# Minibinder interface with a Bradyrhizobium DUF4279 domain-containing protein

Target, the DUF4279 domain-containing protein: MNVDRYADLWLTDFPIDPDEVVRAFPIPAFLVARKGEPTGLGQRAAMRNVVIFRNGFTRASCWTEAIEALISALGGWEEVGRVLNQLTGADRLVRLTLPVSNSPHQENDFVEAATLAKLARLDIDLGIEFTQYATVETD

Starting binder: MREELIVYSIEIRPPAERVEEQRVGDRLILTIAFPNGIPIYEFNLATHEPRLVTFDPDARPASDLVRVRVFRRDDELDR

All structures and outcomes here are computed predictions, and none has been tested in the lab.

## The binder's first three strands

The first candidate carries Y8L, E20P, E21R and L28E, and is predicted to bind far more weakly than the starting binder, our initial working design. It has no reliable pose. Originally, Y8, E21 and L28 all touch target F130, and E20 lies against target F110. Proline may disrupt the second strand, and a charge may replace a useful hydrophobic contact at 28, but the effects cannot be separated.

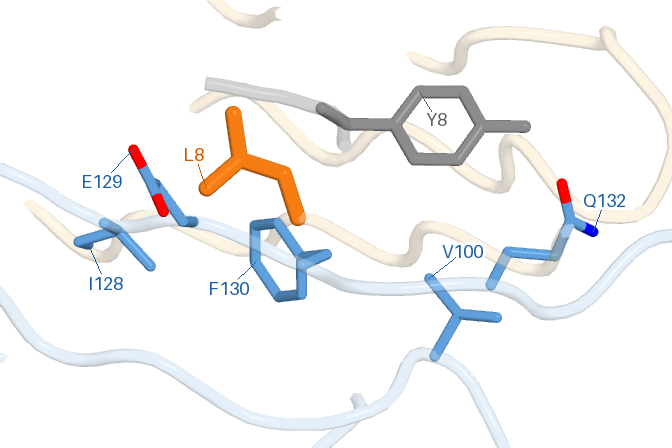
Y8L overlaid on the earlier pose near target V100, F130 and Q132, with the old side chain gray, the new one orange and target residues blue. Only one of the repeated predictions is pictured each time, with dashes for its possible hydrogen bonds; the discussion ignores those that don't recur across predictions.

Following E21D and L28K, the complex shows essentially unchanged predicted binding, so the working design stays. The shorter D21 loses a hydrogen bond to the backbone of target D109 but keeps its main-chain pairing there and still touches target W63 and F130. K28 also reaches F130, plausibly through its aliphatic stem.

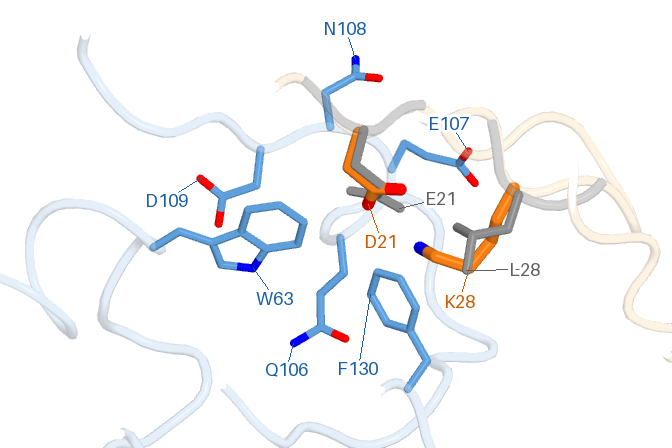
E21D and L28K with target W63, D109 and F130.

For E4M, V19Y, E21K and E76I, the predicted call is reduced binding. M4 preserves its contacts with target A134 and V136, Y19 additionally reaches target I128, K21 adds target Q106 and E107, and I76 meets target W10 and I52. These added contacts do not explain the decline, and the mutations are dropped.

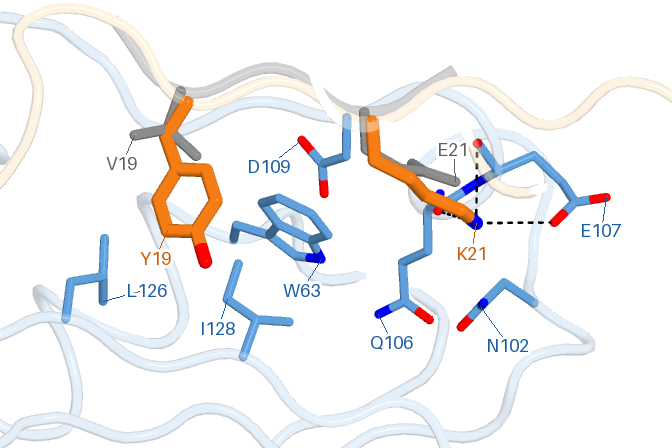
E21K and V19Y with target W63, Q106, E107, L126 and I128.

When E3I and A16G are introduced, predicted binding declines sharply and no dependable pose remains. In the working design, E3 rests on target Y133, while A16 only grazes target L116. Glycine might loosen the loop before the second strand, but neither mutation is tested alone.

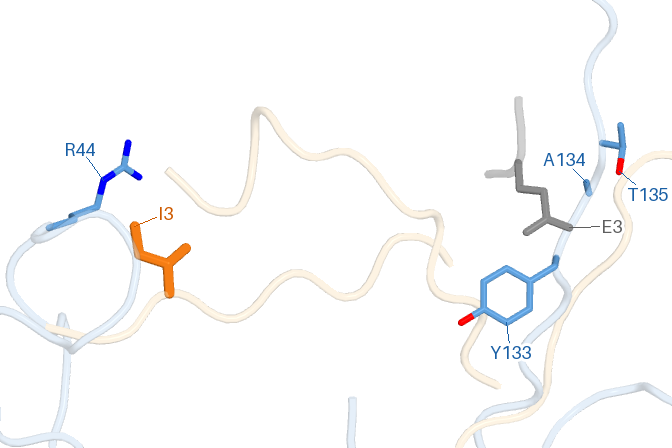
E3I superimposed on the earlier pose beside target Y133, A134 and T135.

## The strands along target I128 to Q132

Between the working design and the Y8H, L30F candidate, the better predicted binder is the candidate, which becomes the working design. H8 gives up tyrosine's contact with target V100 but keeps the backbone pairing with target F130 and the hydrogen bond to target Q132. F30 touches target I128 as well as F130, suggesting that the larger ring covers this hydrophobic patch more fully. Binder R23 also gains a hydrogen bond to target N108, and binder H48 one to Q132. Neither mutation can take sole credit.

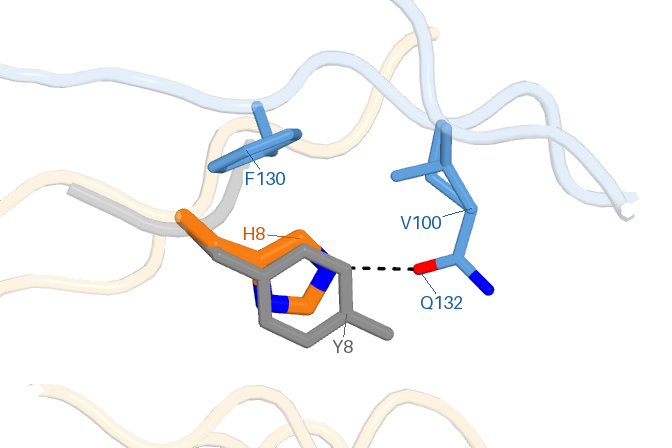
Y8H beside target V100, F130 and Q132.

Our calculations indicate that V19I, E21D, R23K and D78K strongly disfavor complex formation, leaving no trustworthy pose. Beforehand, V19 sits against target L116 and L126, R23 forms a salt bridge with target E107 and hydrogen bonds to target S101 and N108, and D78 has no lasting contact. Since E21D was tolerated earlier, suspicion leans toward the others: isoleucine may crowd its site, or lysine may not reproduce arginine's bonding.

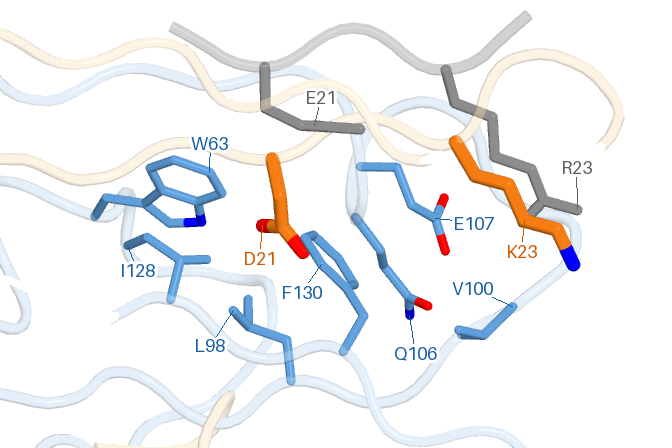
E21D and R23K laid over the earlier pose near target W63, E107 and F130.

With I10T and E17S, the binder is expected to bind much more weakly than the working design, and its placement is uncertain. I10 both pairs with the backbone of target I128 and packs against it, whereas E17 only brushes target A113 and L116. A smaller, polar threonine could weaken that hydrophobic packing, although E17S may contribute.

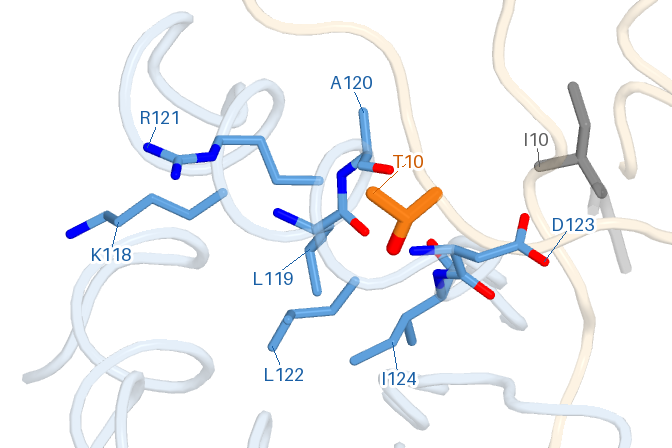
I10T overlaid on the earlier pose, with target residues K118 to I124.

Following V7N, E17L, E20F and R23N, the modelled complex shows severely impaired binding and no settled pose. V7 ordinarily touches target E129, E20 touches target F110, and E17 is marginal. Asparagine favors strands less than valine does and cannot maintain R23's salt bridge to target E107, so either could matter.

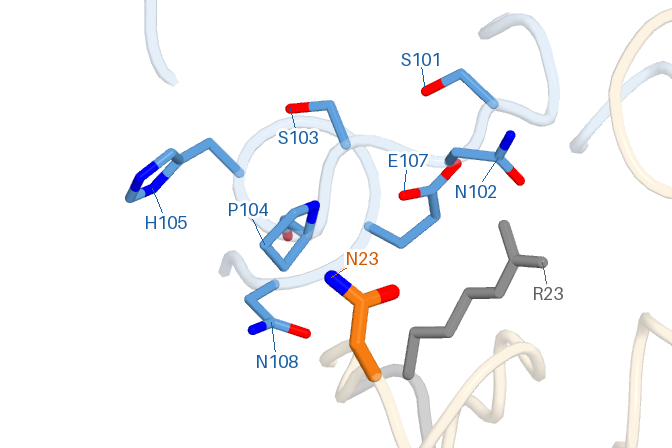
R23N placed on the earlier pose beside target S101, E107 and N108.

## The C-terminal loop, the second strand and nearby positions

For E17N and R73P, the predicted call is greatly reduced binding. The pose shifts, and neither new residue holds a contact. R73 had formed a salt bridge with target E129, despite lying near the like charge of target R95. Losing that bridge or constraining the loop with proline may be responsible, though N17 is not cleared. Binder E3 also leaves target Y133.

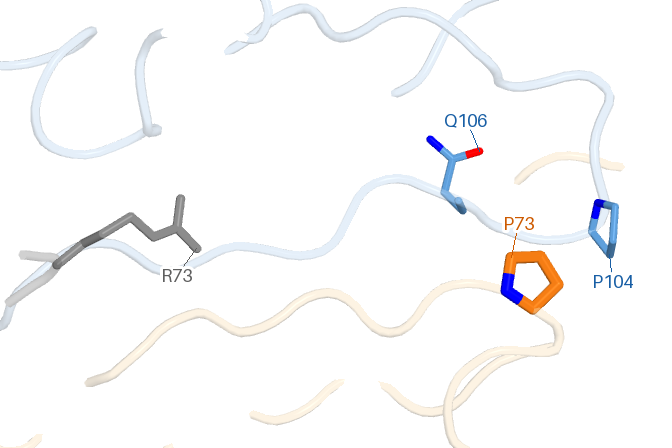
R73P with the old binder laid onto the new pose, near target P104 and Q106.

When H8P, E21M, T47R and E76P are introduced, predicted binding holds about steady, and none is carried forward. P8 stays against target F130 but loses the hydrogen bond to target Q132. M21 keeps target W63 and F130, and R47 makes no stable contact. P76 trades a salt bridge with target R54 for packing on target W10, so gains and losses may cancel.

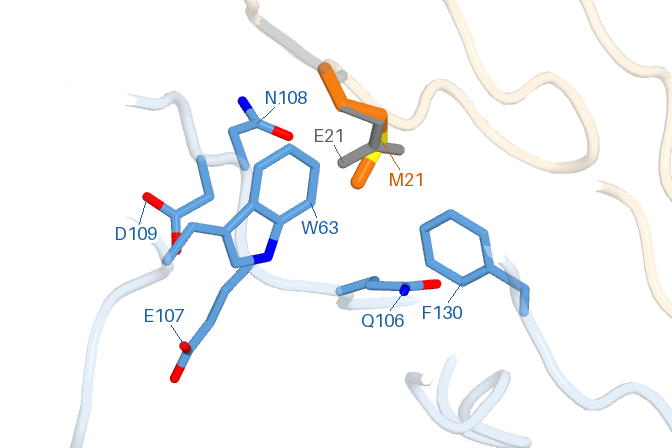
E21M with target W63, D109 and F130.

Of the working design and the E20S, L45Y, E76D, L77I candidate, the working design is by far the better predicted binder. The candidate cannot be placed reliably. Before mutation, E20 touches target F110, L45 meets target V100 and Q132, E76 pairs with target R54, and L77 lies among target W10, L31, T39 and V50. Tyrosine might be too bulky at 45, or serine too small at 20, but the cause is unresolved.

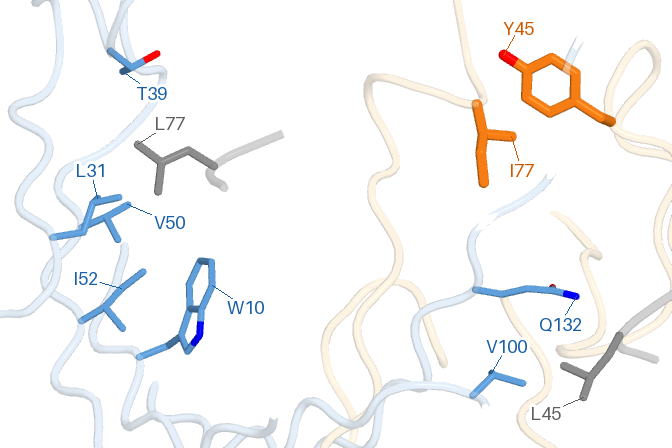
L77I and L45Y superimposed on the earlier pose with target W10, L31, V50, V100 and Q132.

Our calculations indicate that E21M, P50A, D56T and P61R favor complex formation, and this candidate becomes the working design. M21 loses a hydrogen bond to target N108 but retains its pairing with target D109 and packing on target W63, E107 and F130. A flexible, nonpolar chain plausibly suits those aromatic rings. However, E21M also appeared in a neutral candidate, and the other mutations, which have no steady target contact, could act through the binder's fold.

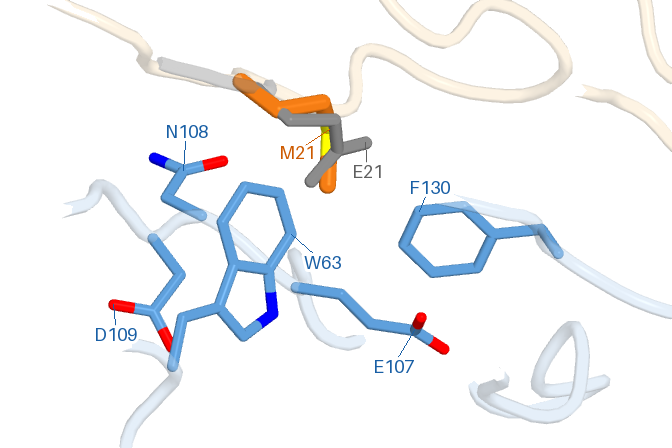
E21M alongside target W63, E107, N108, D109 and F130.

## The fourth strand and the loop contacts

With I40V and N44D, the binder is predicted to bind about as strongly as the working design, which is retained. Both positions are in the fourth strand and lack persistent target contacts before and after, consistent with the small effect.

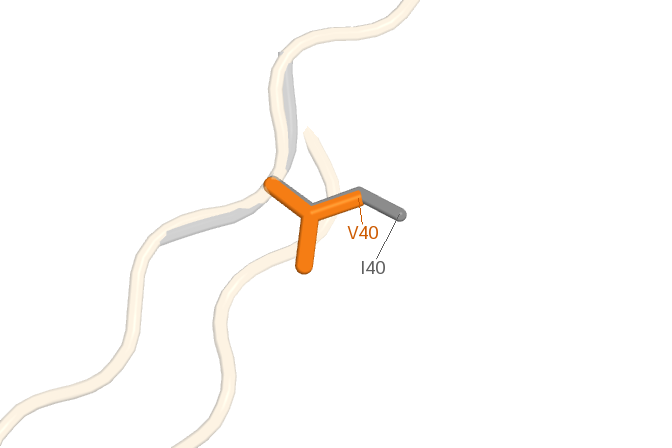
I40V, with no target residue near enough to show.

Following R18K, L45I, E76A and D78Q, computed binding is roughly unchanged, and the mutations are set aside. I45 reproduces leucine's packing on target V100 and backbone hydrogen bond to target Q132. Positions 18 and 78 remain marginal contacts. A76 releases target F30 and L31, suggesting that this contact matters little.

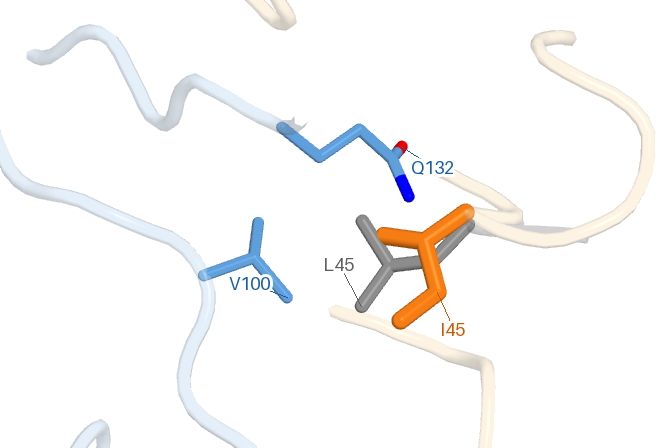
L45I beside target V100 and Q132.

For R13H, F30L, E76R and L77Q, the predicted call is no real change, so the working design stands. H13 adds a hydrogen bond to target D125. Binder L30 keeps target F130 but loses W63 and I128, while R76 and Q77 hold no target contacts. Unless gains elsewhere compensate, neither the ring at binder position 30 nor the tail's packing is essential.

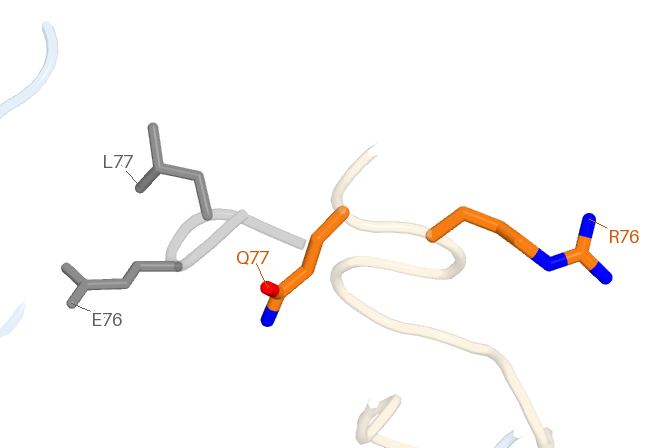
L77Q and E76R with the old binder laid onto the new pose and no target residue close enough to draw.

When E17R and E76P are introduced, predicted binding stays about level, and neither is kept. R17 skims target A113 and L116 as glutamate did. P76 only brushes target W10 and L31, where E76 packed on target F30 and L31. Binder R23 loses its salt bridge to target E107 without an evident net cost.

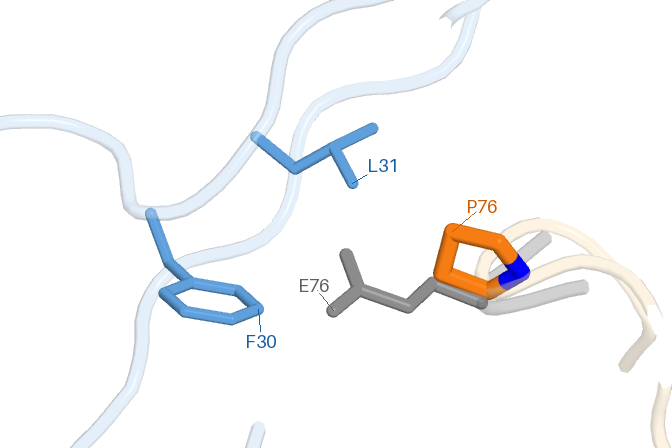
E76P near target F30 and L31.

## The interface as a whole

The best design overall carries Y8H, E21M, L30F, P50A, D56T and P61R. It has a confidently modelled interface and is predicted to bind better than the starting binder.

Final binder: MREELIVHSIEIRPPAERVEMQRVGDRLIFTIAFPNGIPIYEFNLATHEARLVTFTPDARRASDLVRVRVFRRDDELDR

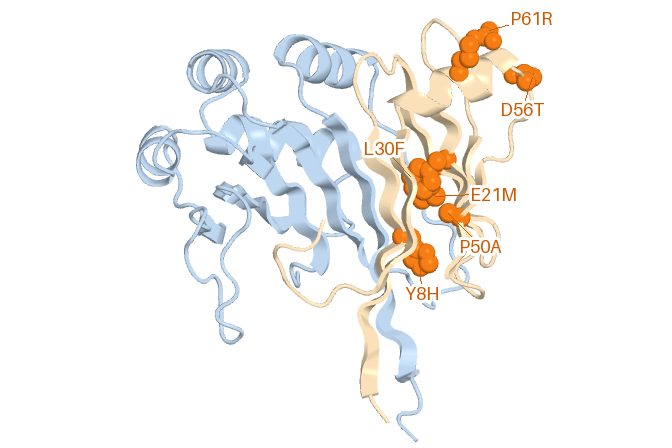
The final complex, with the target pale blue, the binder pale orange and side chains that differ from the start as orange spheres.

The predictions favor a binder that preserves backbone pairing along two stretches: binder residues 2 to 12 against target V136 to L126, and binder 19 and 21 against target V111 and D109. Around target W63, I128 and F130, they favor nonpolar packing from I10, M21 and F30, though leucine can serve at 30. H8 supplies a ring and a hydrogen bond to target Q132. V19 fits target L116 and L126, and leucine or isoleucine at 45 covers target V100. R23 and R73 complement target E107 and E129.

Caution is warranted at binder positions 3, 7, 10, 19, 20, 23 and 73, since every candidate changing them is predicted to bind more weakly, always alongside other mutations. In particular, the predictions argue against trading I10 or V7 for polar residues, enlarging V19, or replacing those arginines. Positions 40, 44 and 76 appear permissive, and extra contacts in the tail do not reliably improve predicted binding.